# Side-chain requirements of a minibinder against an LprI-like domain

The surface covered by the binder is largely helical and nonpolar, with charged residues and a tyrosine-bearing loop around it. It belongs to the target, a lysozyme inhibitor LprI-like N-terminal domain-containing protein from Verrucomicrobiae. All structures and binding effects described here are computed, and none is measured.

Target sequence: MIPVMKNVRNLAFVGLVCMASVLAEDSEKDPIDVALEAAMEKDYSTAGMVQALSKAEEQWDKKLNTTYQSLKKHMKPDEWADLVAAQRSWIADRNAQTKSLESPHEKMERTMWIPIHAEMRMAITKQRAQFLEGMLHNIAMK

Starting binder sequence: MLEKLKRELKELEKFDDPMVQFNVLLRIARRFNAHASEMSPEERAEFLRLARIEFDKIWDKIKAQEAEEEAAA

Predicted structure:
């Protein structure tokens, strides 16, 4: 029997386990991830978890932008134009996803969704930074 | 890896606040996801089964607290 995903409890559990899996990395850890884990180990409060995840999100954003600018140096004009268009589309998608998460926050201030949504926001930026890092690695080696 | 994660799940009982328990469970889930490629499908399924049991307990406690607070307001 295929489970019906209408139950908010089921969605929250899936959010806890499955959304984090999109962020799964090999055993080699980025310093940003190491710092995040250390902060979360020290402060289990909702406020502390959100603060740690927001800081990691900011660090991934900085790394994303540095990587993006480095890619320009290694690309032909038409390749760069394609990346600019892709980045513009990604920014629009990130804004839409973030806006979608904000809708229930005020009514769910004391709920389990608060730290899950912070994880999701950080994940969006981290995934893009890692995608661009991989691209830079492949291109710079050429 | 499964045995380490199971020990971490057992440590949830150290915490009295179910919202803290949930936040610790989130951290455990992050560790599971970081090491999932090192685990067999059977080990991953066993972790998810155990994690769901703990999640349901925590969920019920949090929802009961929310209902009491809403009734008091």
């Amino acid at each position: 029997m295929i489970p019906v995903m209408k139950n908010v409890r089921n969605l929250a559990f899936v959010g806890l386990v499955c959304m984090a899996s999109v962020l799964a990395e090999d055993s080699e850890k980025d310093p940003i991830d190491v710092a995040l884990e250390a902060a979360m180990e020290k402060d289990y409060s909702t406020a502390g978890m959100v603060q740690a995840l927001s800081k990691a999100e900011e660090q991934w954003d900085k790394k994303l932008n540095t990587t993006y600018q480095s890619l320009k140096k290694h690309m032909k004009p038409d390749e760069w134009a394609d990346l600019v268009a892709a980045q513009r589309s990604w920014i629009a998608d990130r804004n839409a996803q973030t806006k979608s998460l904000e809708s229930p926050h005020e009514k769910m201030e004391r709920t389990m969704w608060i730290p899950i949504h912070a994880e999701m926001r950080m994940a969006i930026t981290k995934q893009r930074a890692q995608f661009l890092e991989g691209m830079l690695h492949n291109i710079a080696m050429k | 890896m499964l045995e380490k994660l199971k020990r971490e799940l057992k440590e949830l009982e150290k915490f009295d606040d179910p919202m803290v328990q949930f936040n610790v469970l989130l951290r455990i889930a992050r560790r599971f996801n970081a090491h999932a490629s090192e685990m067999s499908p059977e080990e991953r399924a066993e972790f998810l089964r155990l994690a769901r049991i703990e999640f349901d307990k925590i969920w019920d406690k949090i929802k009961a607290q929310e209902a009491e607070e809403e009734a008091a307001a």

The 73-residue binder lays its second helix across target L16, M49 and M112, reaching the loop at Y44, while its third helix covers target R9, A12 and F13. Every mutation is made in the binder, and each step is compared with the current lead, the best design up to that point.

## 1. F32M/L48K

Introduced into the starting design, F32M/L48K produces no net change in predicted binding. Binder position 32 has little contact with the target either way. In the third helix, L48 rests on target V17, whereas lysine only grazes V17 and F13, so this contact seems dispensable. The starting design remains the lead.

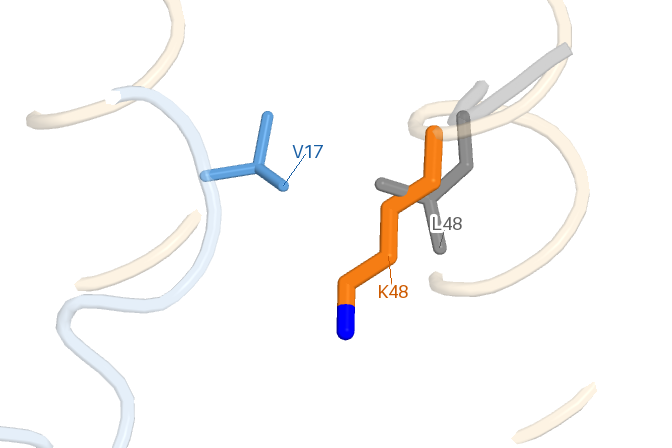
L48K beside target V17, with the old side chain gray, the new one orange and target residues blue. The close-ups each come from a single predicted structure, whose polar contacts are dashed; the text goes by what most predictions agree on, which may be fewer bonds.

## 2. M19Q/L26Y

If M19Q/L26Y is applied, binding is predicted to go up. Both positions lie in the second helix. Glutamine gives up methionine's contact with target T111 but stays against M112 and hydrogen-bonds to its backbone. Tyrosine keeps target L16, trades M49 and P115 for A20 and I116, and hydrogen-bonds to E119. Each side chain combines packing with a polar anchor, which may explain the gain, and both are carried forward.

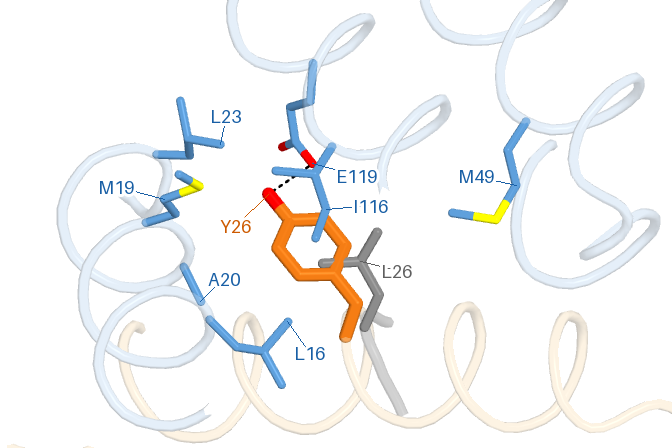
L26Y among target L16, A20, M49, I116 and E119.

## 3. E13P/W59Y

Predicted binding strength for the E13P/W59Y variant is higher than for the current lead. Position 13, in the first helix, has no lasting target contact before or after. In the third helix, the smaller ring at 59 leaves target V8 but still lies on R9, A12 and M112. These contacts do not explain the gain. The variant becomes the lead.

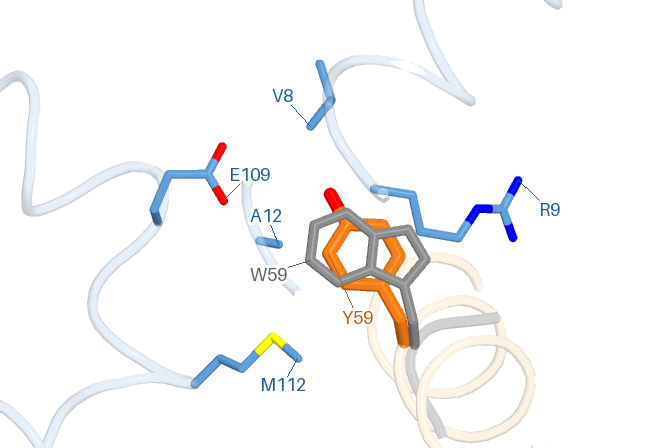
W59Y with target V8, R9, A12, E109 and M112.

## 4. N23V/F55P

If N23V/F55P is introduced, modelled binding weakens sharply, and the binder can no longer be placed reliably. In the lead, binder N23 hydrogen-bonds to target T46 and the Y44 backbone, while binder F55 covers target R9, A12, F13 and L16. Valine cannot make those side-chain bonds, and proline removes the aromatic ring and may distort the third helix. Either could be responsible, and the lead is unchanged.

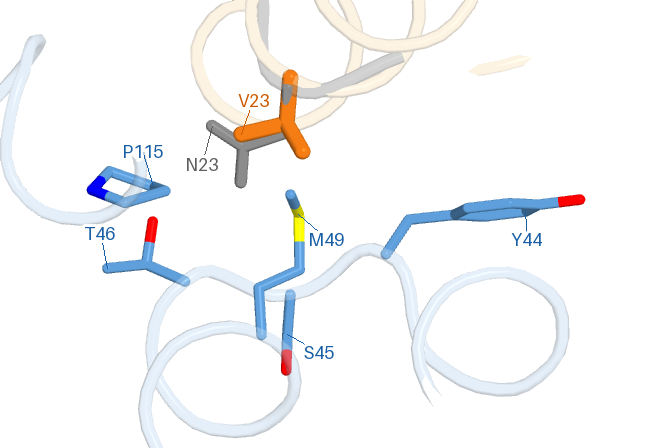
N23V, laid onto the earlier design's pose, near target Y44, T46 and M49.

## 5. F22V/A51V

After F22V/A51V, the predicted affinity is lower. Binder F22, in the second helix, spans target L16, M112, W113 and I116, but valine reaches only M112. At 51, valine sits more loosely against target F13 than alanine does. An underfilled hydrophobic patch at 22 is a plausible cause, and neither mutation is kept.

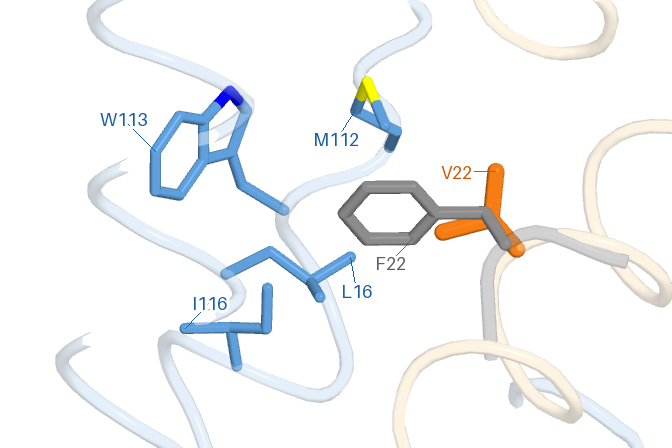
F22V against target L16, M112, W113 and I116.

## 6. Y26V/K63W

Introduced into the current lead, Y26V/K63W produces a loss in predicted binding. Valine still meets target L16 and I116, and picks up M49, but loses A20 and the hydrogen bond to E119. Tryptophan at 63, in the third helix, replaces a salt bridge to target E109 with packing on M108. The new nonpolar contacts apparently do not repay what is lost, so the pair is dropped.

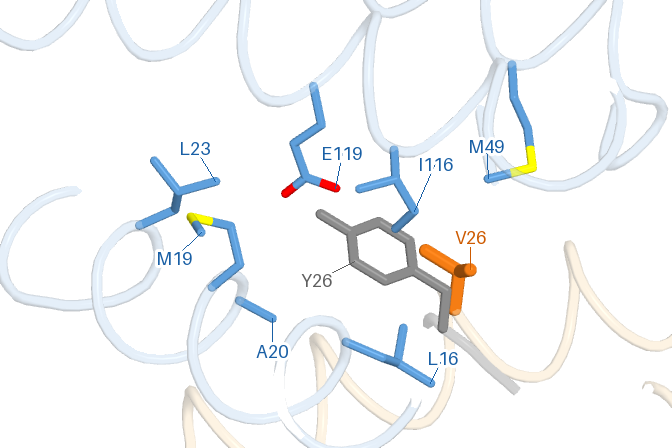
Y26V among target L16, A20, M49, I116 and E119.

## 7. F15Y/V24P

If F15Y/V24P is applied, binding is expected to go down. Loop position 15 and helical position 24 both contact target Y44 before and after. However, binder Q19 loses its hold on target M112, and binder F22 leaves W113. Proline lacks a backbone amide hydrogen and may disturb the second helix, which would account for these more distant losses. The lead stands.

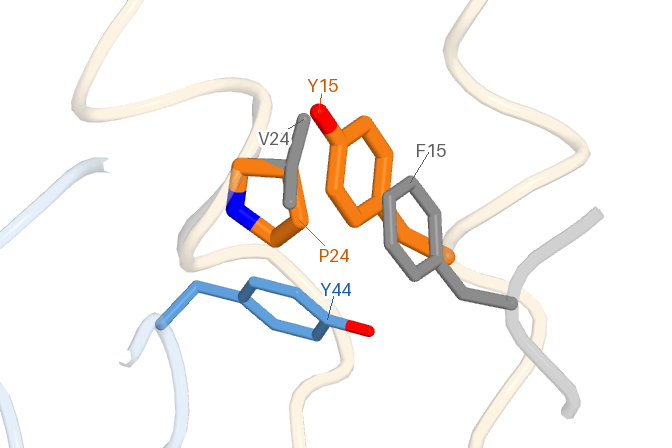
F15Y and V24P around target Y44.

## 8. F22I/F55V/Y59D/D60S

Binding for the F22I/F55V/Y59D/D60S variant is predicted to be weaker than for the current lead. Three aromatic rings disappear together: I22 retains only target M112, while V55 and D59 retain only R9. Serine at 60 gives up a salt bridge to R9, and the binder shifts on the target. Reduced hydrophobic coverage is the likely reason, and the variant is set aside.

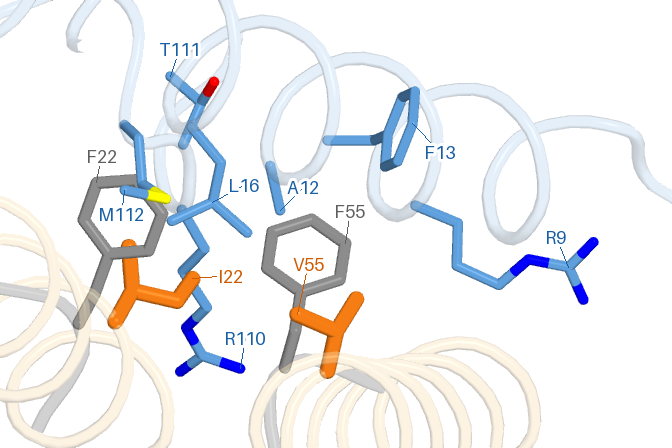
F55V and F22I with target R9, A12, F13, L16 and M112.

## 9. A29I/D56N

If A29I/D56N is introduced, predicted binding improves. Alanine at 29, in the second helix, only brushes target A20, whereas the larger isoleucine settles against L16. In the third helix, asparagine at 56 preserves the packing on target R9 and adds a hydrogen bond to it. Better filling, the polar contact or both may contribute, and the pair enters the lead.

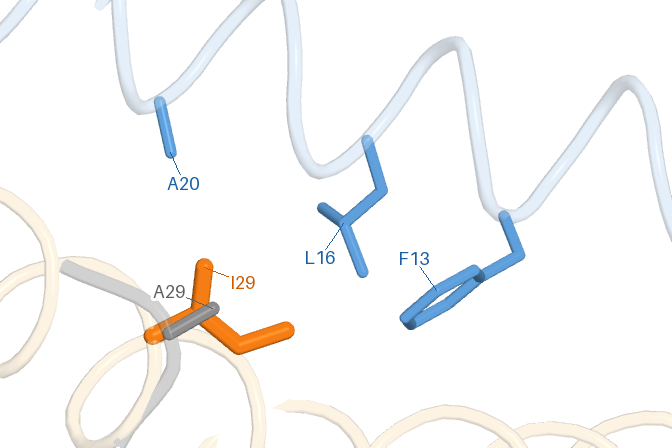
A29I near target F13, L16 and A20.

## 10. F22I/Y26L

After F22I/Y26L, the computed affinity is much lower. Isoleucine keeps only a marginal contact with target M112. Leucine lies on target L16, M49 and P115 but cannot hydrogen-bond to E119, and neither residue now covers I116. These neighbouring rings, one helical turn apart, appear to form the core of the interface, and the lead retains both.

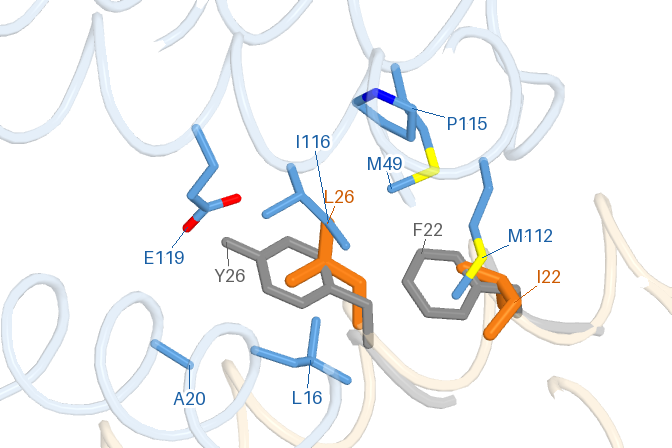
Y26L and F22I with target L16, M49, M112, P115, I116 and E119.

## 11. R30K/K63E

Introduced into the current lead, R30K/K63E produces a gain in predicted binding. Lysine at 30 keeps the salt bridge to target E119, relinquishes the one to E37, and lies along A20 and L23. Binder K63 has no persistent partner in this lead, whereas glutamate pairs with target R9 and contacts M108. Binder N56 loses its hydrogen bond to R9, but the charge reversal plausibly suits that basic residue. Both mutations are adopted.

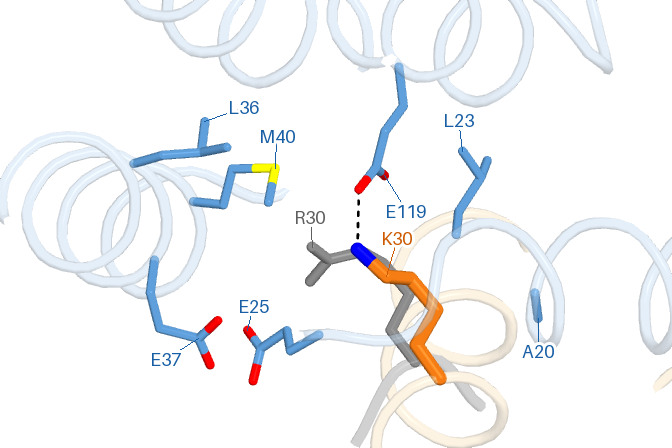
R30K with target A20, L23, E37 and E119.

## 12. R27M/I29L/R31K/R52H

If R27M/I29L/R31K/R52H is applied, binding is predicted to rise. Methionine at 27 still packs against target M40, E41 and M49, without arginine's salt bridges, backbone hydrogen bond or Y44 contact. Lysine at 31 lets go of the salt bridge to target E41, and leucine at 29 keeps L16 and V17 but leaves A20. Histidine at 52 stays on target F13 and adds a hydrogen bond to N10.

The salt bridges to target E37 and E41 therefore seem inessential, although no single mutation can be credited. All four pass into the lead.

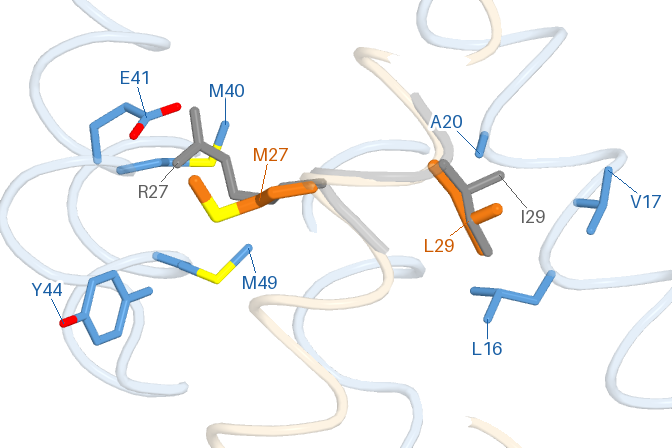
R27M and I29L with target L16, V17, M40, E41, Y44 and M49.

## 13. L48V/D60S

Predicted binding strength for the L48V/D60S variant is about level with the current lead. Position 48 moves its contact from target V17 to F13, and serine at 60 forfeits the salt bridge to R9. Binder E63 may make that bridge redundant, or a new one between binder E66 and target K107 may compensate. The lead stays as it is.

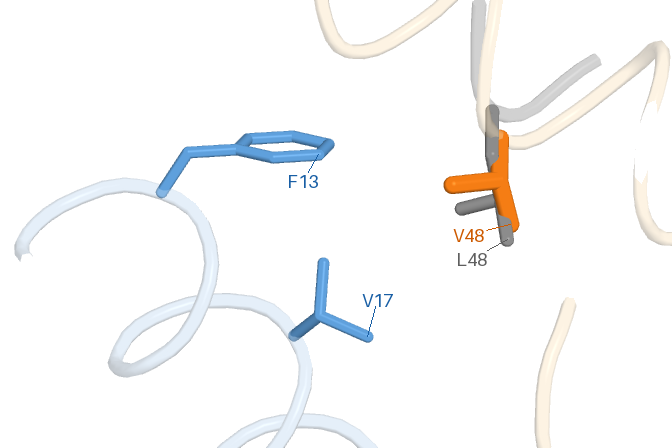
L48V beside target F13 and V17.

## 14. H52S/Y59E

If H52S/Y59E is introduced, binding is expected to weaken. Serine keeps target F13 but loses the hydrogen bond to N10. In the lead, binder Y59 lies across target R9, M108 and M112 and hydrogen-bonds to E109, while glutamate merely skims R9 and M112. As with aspartate in step 8, an acid seems a poor substitute for the ring, despite the nearby arginine. Neither change is retained.

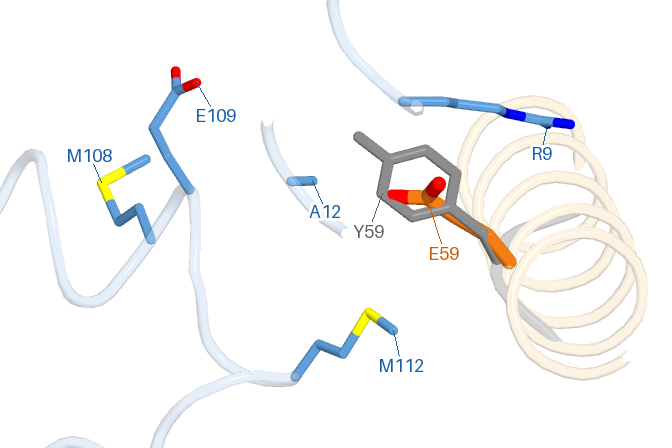
Y59E with target R9, M108, E109 and M112.

## 15. F22Y/V24A/L25I/Y26F

After F22Y/V24A/L25I/Y26F, the predicted affinity is far lower. Positions 24 and 25 keep much the same contacts, with target Y44 and L16 respectively. Tyrosine at 22 loses target W113 and I116, and phenylalanine at 26 packs well but cannot bond to E119. Binder Q19 also loses its hydrogen bond to the M112 backbone. Aromatic character alone seems insufficient here, with the hydroxyl perhaps useful at 26 and obstructive at 22. The lead is unchanged.

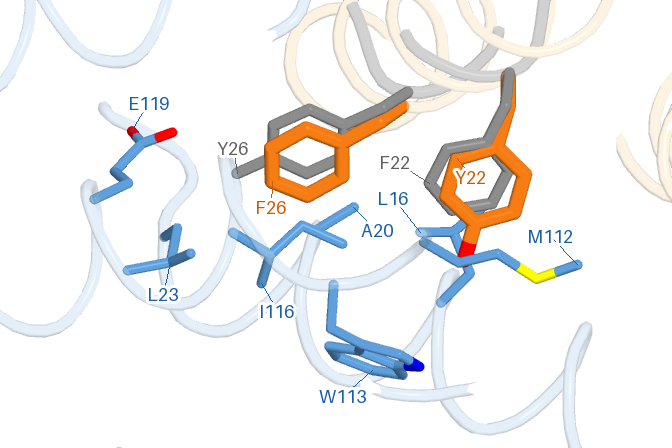
Y26F and F22Y with target L16, M112, W113, I116 and E119.

## 16. V20I/Y59F

Introduced into the current lead, V20I/Y59F produces no net change in predicted binding. Isoleucine adds target S45 to its contact with Y44. Phenylalanine loses the hydrogen bond to target E109 but still covers R9, M108 and M112, suggesting that the ring matters more than the hydroxyl at 59. The pair is not taken up.

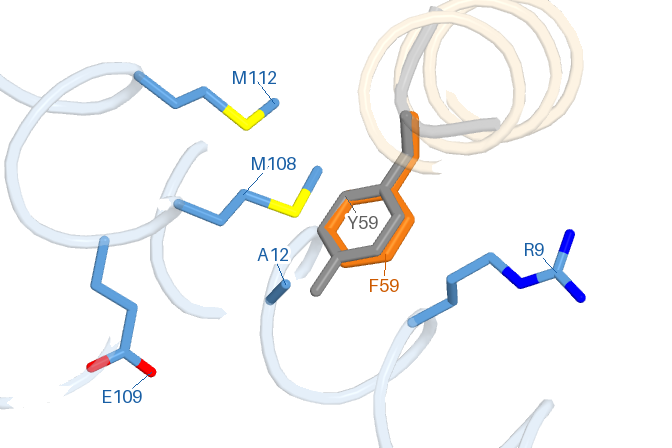
Y59F with target R9, M108, E109 and M112.

## The final design and what the target favors

The best design is the lead from step 12, which carries E13P/M19Q/L26Y/R27M/A29L/R30K/R31K/R52H/D56N/W59Y/K63E. It is predicted to bind far better than the starting design, and its interface is modelled with confidence.

Final binder sequence: MLEKLKRELKELPKFDDPQVQFNVLYMILKKFNAHASEMSPEERAEFLRLAHIEFNKIYDKIEAQEAEEEAAA

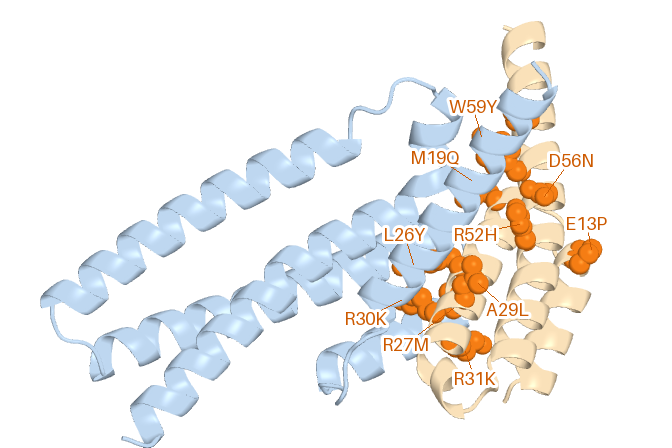
The final complex, with the target pale blue, the binder pale orange and side chains that differ from the start as orange spheres.

Because mutations are tested in groups, preferences at single positions are inferences. The predictions favor an aromatic core, with binder F22 on target L16, M112, W113 and I116, and binder Y26 beside it bonding to E119. On the third helix they favor F55 over target A12 and F13, and a ring at 59, either tyrosine or phenylalanine, against R9, M108 and M112.

Around this core, the favored designs place leucine or isoleucine at 29 and accept methionine at 27. Their polar binder residues have defined target partners: Q19 with the M112 backbone, N23 with T46 and the Y44 backbone, K30 with E119, H52 with N10 and E63 with R9. Binder positions 20, 32, 48 and 60 appear tolerant of the changes tried.

The predictions argue against aliphatic residues at 22, 26 or 55, against moving the hydroxyl from 26 to 22, against acids at 59, and against proline within the two helices that meet the target.